# Fitting a minibinder to an alpha/beta hydrolase

A tryptophan, bulkiest of the amino acids, lies on a helix of our target, an alpha/beta hydrolase. It belongs to a largely hydrophobic site that also includes some charged side chains.

Target sequence: MSELPDLFTGFESQLVSTVGADIFLRHGGNGAAVLLLHGYPQTHACWHRVAAELAQSHTVVAMDLRGYGRSSMPAGDADHLLYSKRAMAADCIEVMKALGHDQFSVVSHDRGARVGYRLALDHPNAVEKLVVLDIVPTSDAWLAMDHAGAMSKFHWTFLSQPAPMPEALIAADPDAWHEHLLKSWNASGGLSVFDETALEHYRRSYRRRECIHAMSEDYRAGVTIDFQLDLADQKAGRKISCPTLALWGQQRSLGTVSNTLPVWEKWCERVEGKPIQSGHFLAEENPKDTLSAILPFLQG

Starting minibinder, 71 residues: MTKEELLKEIDEVAKEVDKIPKYTEAQKALEKIFIGFHADEVRDPDFTQPAEELMARVYKVVNAFHELFLN

Modelled complex:
């Protein structure tokens, strides 16, 4: 396979071992630390249009989640605990400590934002500020799902089916499945919004059978352990204590109701939010407006 | 082969899925959703793949469904 152009000029590459995984990351810049968490079906490369600007005032760490990209892809377990957002949040703590950061802010998207809010709940002394892009919490999304939500979030139910059914079917043509999702969720409906090198990062990840399986485990954890953890937190009145910013796309939302901010108000002591003119992939579709919201929030 | 002819071939494969007696209605619908991704790809203005390569990909999906649900 040919080498890809470097999307993160001036950043260093590192592989950090955690208790449960080997985590690939890019890091650069100086200042207060910011961890960037991608989602499904992408890699750290999704941050390529915003990382350099963030690095002018922050130490930026863009990691691949376990099961994605160039991170290790453990097979999982019968109870889906290895891909719980709690387990994946623990990776973030270990990675940032290995890099010398006991406290840091989080900017997170899609499945990465589920890791992000779980990280803020489980480790409140580590997370200084939280940004969540284009999600509501897992339990709220499932409980709000009606027939329209089920159609727009088909991958939630499909990926959650028992192995090997979703894995075998996706592996027959991974590009057809994943490109359909990438087209469906962005405002343009095509792939041209994505940088060609960034697309190749995603393709090299999701073409692997181990990655296809890990991504199903991610969603199986979502509908089981993650859902139950969310319900327990809400029943207990637990809230995210750090300042939180929720941003969402005005176009092609993944079935998220237009009341995204009221949902996050149930989860946060302090939250603000607004729409961005974008589909689901805010940092790639509208890096300018996404940065204009995120940078003042991180600095203030 | 024209895009219209290729789309017609994909549609014929989808019609054959409806005739598989051991498939449930849900399995037929799921397979047609997956085959539909290939049809959407053909409709893209930038589609350039040779028709035989695309049809080989369609049949890989068909075969995966048969192995999973008919074995």
């Amino acid at each position: 396979m040919s080498e890809l152009p470097d999307l993160f000029t001036g950043f260093e590459s590192q592989l950090v071992s955690t208790v449960g995984a080997d985590i690939f990351l890019r890091h650069g810049g100086n200042g207060a630390a910011v961890l960037l968490l991608h989602g499904y079906p992408q890699t750290h490369a999704c941050w390529h249009r915003v990382a350099a600007e963030l690095a002018q005032s922050h130490t930026v760490v863009a990691m691949d989640l376990r099961g994605y990209g160039r991170s290790s892809m453990p097979a999982g377990d019968a109870d889906h605990l290895l891909y719980s957002k709690r387990a994946m949040a623990a990776d973030c703590i270990e990675v940032m400590k290995a890099l010398g950061h006991d406290q840091f802010s989080v900017v997170s998207h899609d499945r990465g934002a589920r890791v992000g809010y779980r990280l803020a709940l489980d480790h409140p002394n580590a997370v200084e500020k939280l940004v969540v892009l284009d999600i509501v919490p897992t339990s709220d999304a499932w409980l709000a799902m009606d027939h329209a939500g089920a159609m727009s979030k088909f991958h939630w139910t499909f990926l959650s089916q028992p192995a090997p059914m979703p894995e075998a079917l996706i592996a027959a043509d991974p590009d057809a499945w994943h490109e359909h999702l990438l087209k469906s969720w962005n405002a343009s409906g095509g792939l041209s919004v994505f940088d060609e090198t960034a697309l190749e990062h995603y393709r090299r990840s999701y073409r692997r059978r181990e990655c296809i399986h890990a991504m199903s485990e991610d969603y199986r954890a979502g509908v089981t352990i993650d859902f139950q953890l969310d319900l327990a937190d809400q029943k207990a009145g637990r809230k995210i204590s750090c300042p939180t910013l929720a941003l969402w796309g005005q176009q092609r939302s993944l079935g998220t109701v237009s009341n995204t901010l009221p949902v996050w108000e149930k989860w946060c002591e302090r939250v603000e939010g607004k729409p961005i003119q974008s589909g689901h992939f805010l940092a790639e579709e509208n890096p300018k407006d996404t940065l204009s919201a995120i940078l003042p929030f991180l600095q203030g | 082969m024209t895009k219209e002819e290729l789309l017609k071939e994909i549609d014929e494969v989808a019609k054959e899925v409806d005739k598989i007696p051991k498939y449930t209605e849900a399995q037929k619908a799921l397979e047609k959703i997956f085959i539909g991704f290939h049809a959407d790809e053909v409709r893209d203005p930038d589609f350039t793949q040779p028709a035989e390569e695309l049809m080989a990909r369609v049949y890989k999906v068909v075969n995966a469904f048969h192995e999973l649900f008919l074995n």

All structures and binding outcomes here are computed rather than measured, and they may be mistaken.

On the binder's second helix, Leu30 rests against target Phe158, and Phe34 against target Phe158, Leu169 and Trp177. Binder Phe37 covers target Ala176, Trp177 and His180, while His38 touches target Ala176 and hydrogen-bonds to Asp173. In a binder loop, Asp44 forms a salt bridge with target Lys183. From the third helix, Arg57 pairs with target Asp173, and Phe65, Leu68 and Phe69 share the patch formed by target Met165 and Leu169.

Each candidate is built on the best design so far, called the parent sequence. Replacements always refer to the binder.

## 1. L30S, D44Q, V61I

The candidate carrying L30S, D44Q and V61I is predicted to bind far more loosely than the parent sequence. Serine is probably too small to replace Leu30 against target Phe158, and neutral glutamine cannot keep the salt bridge to target Lys183. Binder Val61 only grazes target Ala172 and Asp173. The candidate has no reliable placement, so its new contacts are unknown, and it is set aside.

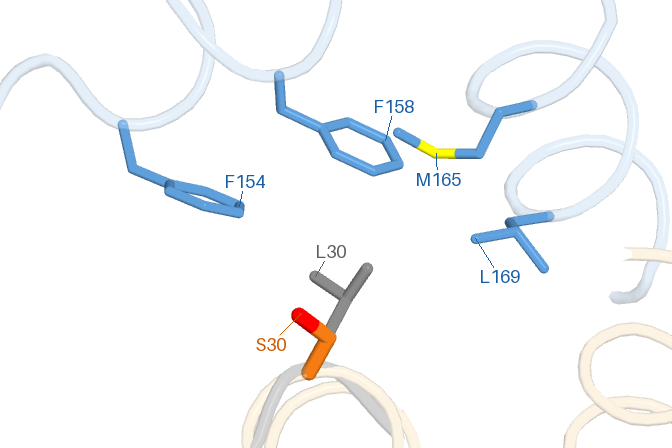
L30S overlaid on the parent's pose near target Phe154, Phe158, Met165 and Leu169, with the old side chain gray, the new one orange and target residues blue. Here and below, any dashes link polar atoms that lie close in one sampled model; the text counts only contacts that most of the models share.

## 2. F37I, V61T, L68I

Given F37I, V61T and L68I, the candidate is expected to fall short of the parent sequence in binding. Binder Ile37 keeps the phenylalanine's partners, Thr61 makes no lasting contact, and Ile68 retains target Met165 while trading Leu169 for Ala168. The unchanged binder His38 loses its hold on target Asp173 and Ala176, suggesting that replacements can cost a neighbor its contacts. The parent stays.

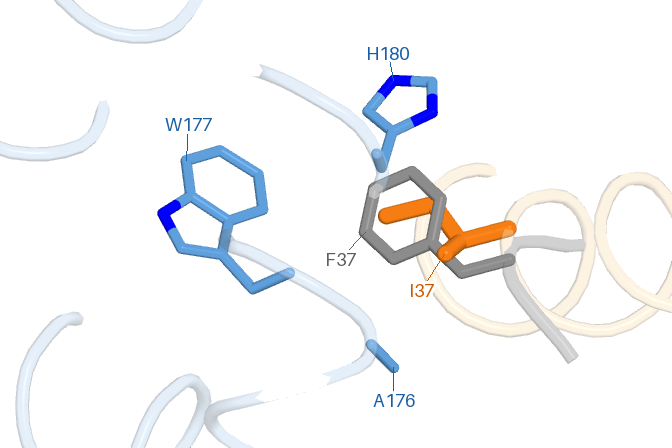
F37I beside target Ala176, Trp177 and His180.

## 3. D40A, R57T, V61A

Judged against the parent sequence, the candidate with D40A, R57T and V61A has a far looser predicted hold. No trustworthy bound arrangement emerges. Binder Asp40 merely brushes target His180, and Val61 is similarly marginal, whereas Arg57 forms a salt bridge to target Asp173 that threonine cannot make. That loss is a plausible cause, though it is not isolated. We keep the parent.

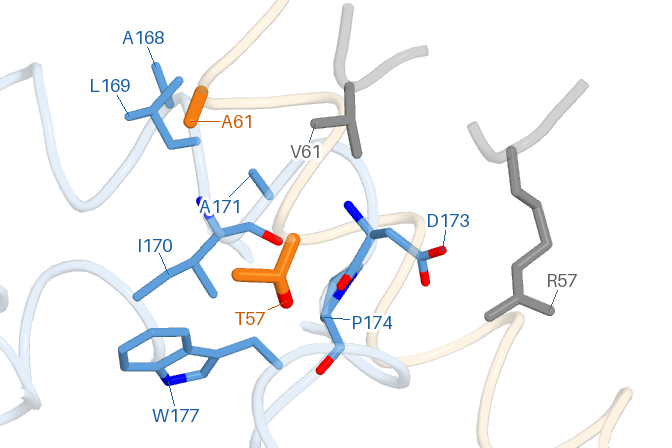
R57T and V61A overlaid on the parent's pose, with target residues including Leu169, Asp173 and Trp177.

## 4. H38V, D44Y, R57Y

Here H38V, D44Y and R57Y are evaluated, and the result is modelled as a far looser binder. The candidate cannot be positioned with confidence. Its replacements remove the histidine that hydrogen-bonds to target Asp173 and the charges that pair with target Asp173 and Lys183. Valine and tyrosine presumably cannot stand in for that polar network, and none of these changes is kept.

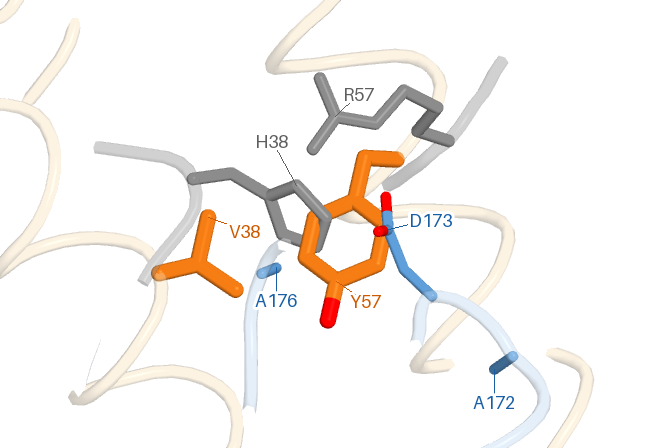
R57Y and H38V near target Ala172, Asp173 and Ala176.

## 5. F37Y, L68T, F69W

Together, F37Y, L68T and F69W push predicted binding sharply downward. Yet the partners are unchanged: binder Tyr37 meets target Ala176, Trp177 and His180, Thr68 meets target Met165 and Leu169, and Trp69 meets target Met165. The contacts do not explain the drop. Hydroxyl groups in nonpolar surroundings, or the tryptophan's bulk, might be responsible. The parent sequence stands.

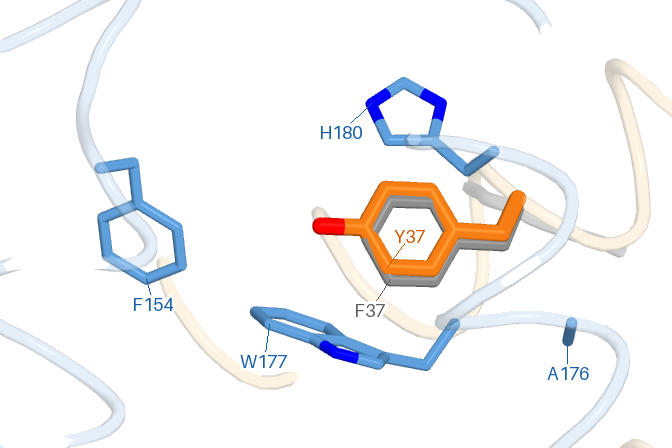
F37Y among target Phe154, Ala176, Trp177 and His180.

## 6. I33Y, H38Y, E41M

The computed outcome of I33Y, H38Y and E41M is a more stable complex. Binder Ile33 and Glu41 have no persistent partners, but Tyr33 now lies against target Phe154 and hydrogen-bonds to His180, while Met41 reaches target Ala176. Binder Tyr38 preserves the histidine's contacts with target Asp173 and Ala176.

The added contacts appear to outweigh the loss of the salt bridge between binder Asp44 and target Lys183, although no single replacement can take the credit. This candidate becomes the parent sequence.

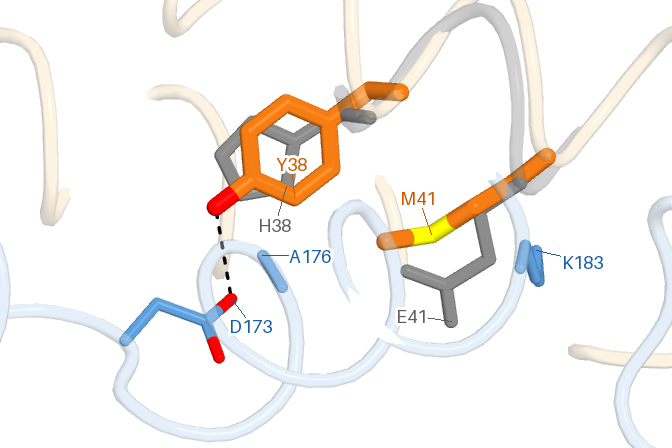
H38Y and E41M near target Asp173, Ala176 and Lys183.

## 7. Y59N

With Y59N, predicted binding is on par with the parent sequence. Neither tyrosine nor asparagine engages the target steadily from this third-helix position, which probably explains why so large a change in size matters so little. Tyr59 stays.

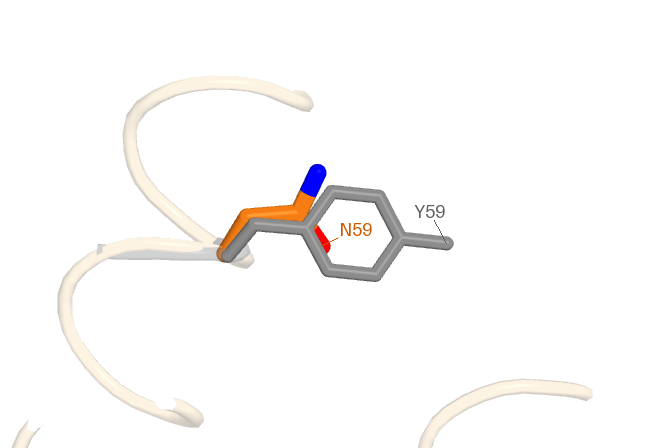
Y59N, with no target residue close enough to be drawn.

## 8. Y33E, F37I, R57K

Given Y33E, F37I and R57K, binding is expected to fall far short of the parent sequence. With no dependable model of the new complex, we reason from the old contacts. Glutamate lacks the ring that binder Tyr33 sets against target Phe154, isoleucine offers a different shape to target Trp177, and lysine keeps arginine's charge but alters the geometry presented to target Asp173. Any of these could contribute, and all are dropped.

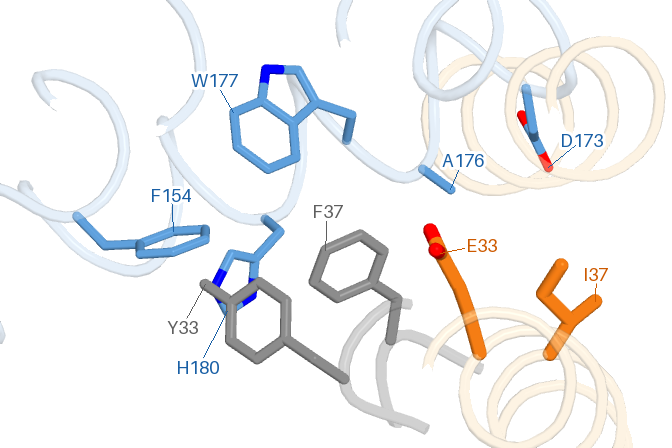
F37I and Y33E overlaid on the parent's pose, near target Phe154, Ala176, Trp177 and His180.

## 9. Y38V

Compared with the parent sequence, the Y38V candidate's predicted hold is far looser. Here the effect belongs to one replacement. Binder Tyr38 hydrogen-bonds to target Asp173 and leans on Ala176, whereas the valine candidate finds no convincing seat on the target. Since histidine also makes those contacts, the position seems to need reach and a hydrogen-bonding group, both of which valine lacks. Tyr38 is retained.

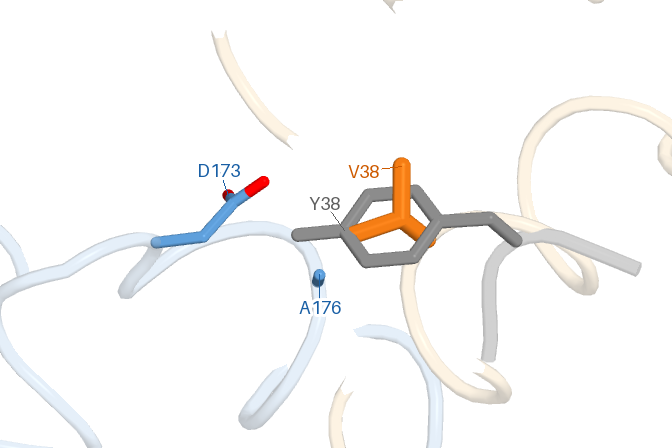
Y38V beside target Asp173 and Ala176.

## 10. E52D, H66K, L68I

Next come E52D, H66K and L68I, which yield a binder predicted to be tighter than the parent sequence. Binder positions 52 and 66 have no steady target contact before or after. Ile68 keeps the leucine's partners, target Met165 and Leu169, and adds Ala168.

That broader packing may help, but it is not tested alone. L68I also appears in candidate 2, where it loses target Leu169, so its fit seems to depend on context. All three replacements are carried forward.

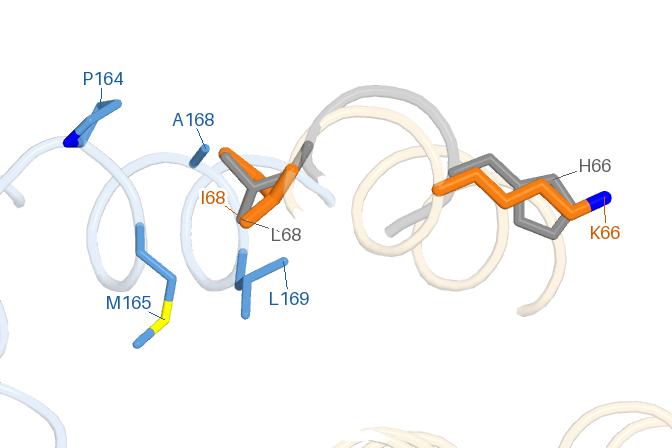
L68I and H66K with target Pro164, Met165, Ala168 and Leu169.

## 11. Q49E

Put simply, Q49E pushes predicted binding upward. This binder loop position makes no lasting target contact as either glutamine or glutamate, so the contacts offer no explanation. The new negative charge might influence the loop's shape or act over a distance. Glu49 joins the parent sequence.

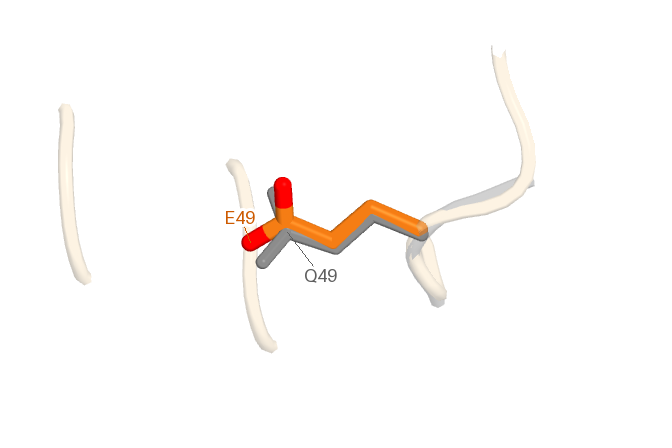
Q49E, with no target residue near enough to appear.

## 12. F34L, F37Q, F65W

The predicted outcome of F34L, F37Q and F65W is a greatly destabilized complex. How this candidate would sit is uncertain. Leucine offers less surface than binder Phe34 to target Phe158, Leu169 and Trp177; glutamine brings a polar amide where Phe37 covers target Ala176 and Trp177; and tryptophan adds bulk where Phe65 meets target Leu169. A poorer hydrophobic fit is a reasonable inference. The parent remains.

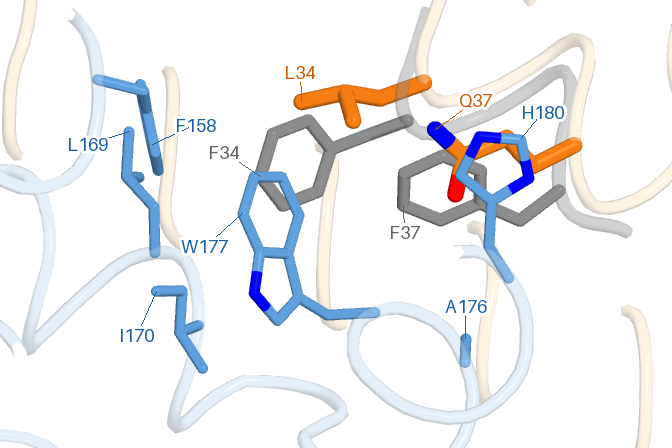
F34L and F37Q overlaid on the parent's pose, among target Phe158, Leu169, Trp177 and His180.

## 13. L30W

The L30W candidate is computed to bind about as well as the parent sequence. Binder Trp30 keeps the leucine's current partners, target Phe154 and Phe158, and extends to Gln161 and Met165. Elsewhere, binder Tyr33 gains target Trp177, Phe34 gains target Ile170, and Lys60 gains target Ala172. A wider footprint thus need not improve predicted binding, perhaps because accommodating the large ring has its own cost. Leu30 stays.

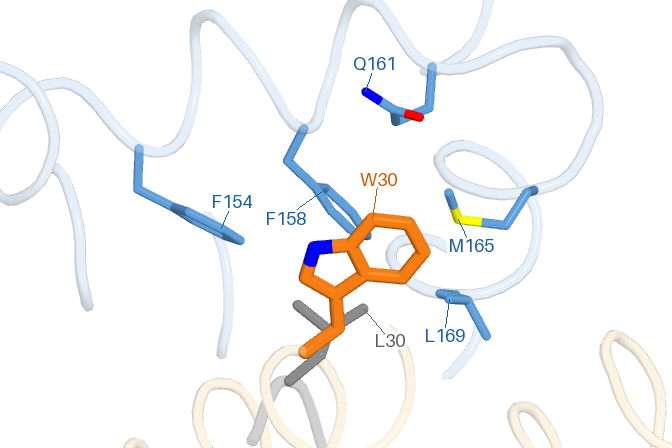
L30W near target Phe154, Phe158, Gln161, Met165 and Leu169.

## 14. R57T, V61M, F65D

Given R57T, V61M and F65D, the candidate is expected to bind far less well than the parent sequence. No credible docked structure results. Threonine gives up the salt bridge to target Asp173, methionine lengthens a side chain that only skims target Ala172 and Asp173, and aspartate puts a charge where a ring meets target Leu169. Both charge pairing and hydrophobic packing probably suffer, and we keep the parent.

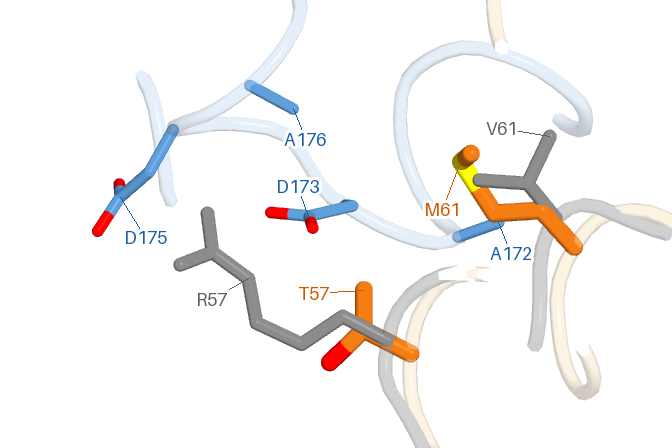
R57T and V61M overlaid on the parent's pose, near target Ala172, Asp173, Asp175 and Ala176.

## 15. K60E, V61F, F65S

Judged against the parent sequence, K60E, V61F and F65S give a much looser modelled hold. Binder Glu60 loses the lysine's faint contact with target Ala172. Phe61 now presses on target Leu169 and Ala172, while Ser65 scarcely reaches Leu169, the former ring's partner.

The effects spread. Binder Leu30 exchanges target Phe154 for Leu169, Tyr33 loses its hydrogen bond to target His180, and Ile68 leaves target Met165. Binder Tyr38 gains packing against target Asp173, and Asp44 regains its salt bridge, apparently without compensating. The candidate is discarded.

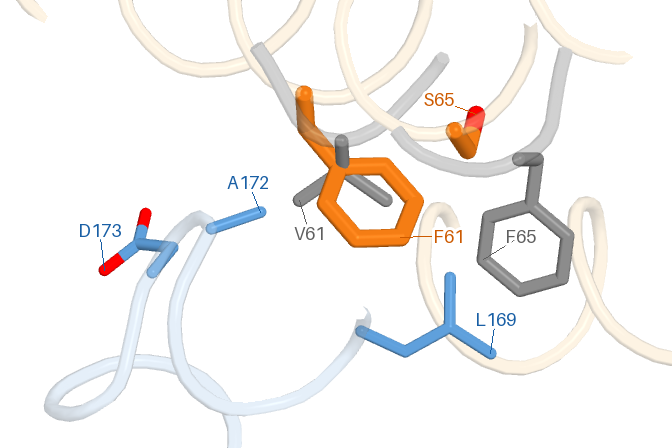
V61F and F65S near target Leu169, Ala172 and Asp173.

## 16. K8E, G36S, F37M

Here K8E, G36S and F37M are evaluated, and the binder is predicted to be about as tight as the parent sequence. Binder positions 8 and 36 make no steady target contact in either form. Met37 keeps target Ala176, Trp177 and His180, suggesting that a flexible nonpolar chain can substitute for the ring. Binder Tyr33 gains target Trp177, while Met41 loses target Ala176. The parent is retained.

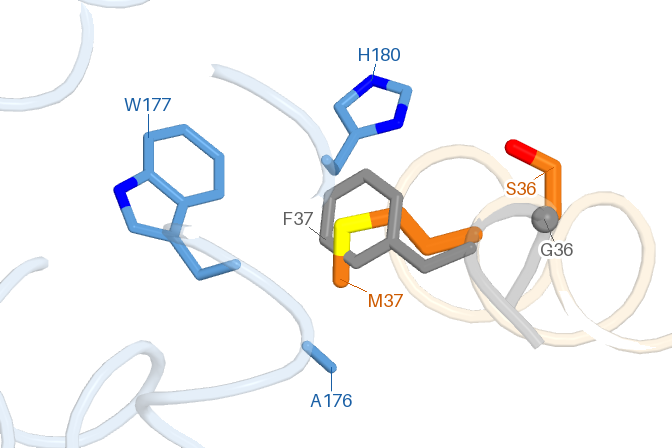
F37M and G36S with target Ala176, Trp177 and His180.

## The resulting design

The best design is candidate 11, which carries I33Y, H38Y, E41M, Q49E, E52D, H66K and L68I. It is predicted to bind far better than the starting design, and its interface is modelled with confidence.

Final sequence: MTKEELLKEIDEVAKEVDKIPKYTEAQKALEKYFIGFYADMVRDPDFTEPADELMARVYKVVNAFKEIFLN

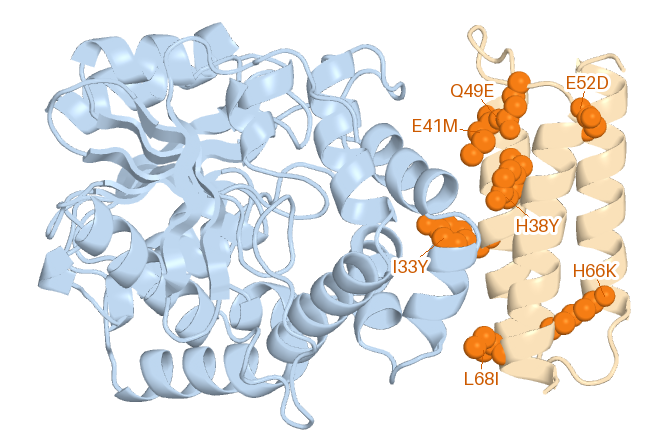
The whole final complex, with the target pale blue, the binder pale orange and side chains that differ from the start as orange spheres.

## What this target wants from a binder

The predictions favor a broad hydrophobic face on the binder's second and third helices. Binder Leu30, Phe34 and Phe37 cover the region around target Phe158 and Trp177, while Phe65, Ile68 and Phe69 cover target Met165, Ala168 and Leu169. Tryptophan at binder position 30 and methionine at 37 appear tolerated, without evident gain.

They also favor polar partners for target Asp173: a hydrogen-bonding side chain such as tyrosine at binder position 38, and arginine at 57, although the latter is only ever changed alongside other positions. Binder Tyr33 and Met41, introduced together with Tyr38, extend the face against target Phe154, His180 and Ala176. Glutamate at binder position 49 is favored for reasons the contacts do not reveal.

The clearest thing to avoid is valine at binder position 38. Combined replacements also argue against removing Arg57, or putting small polar or charged side chains at binder positions 30, 33, 65 and 68. Extra bulk alone brings no assured gain: the predictions favor keeping the nonpolar surface covered while target Asp173 keeps its partners.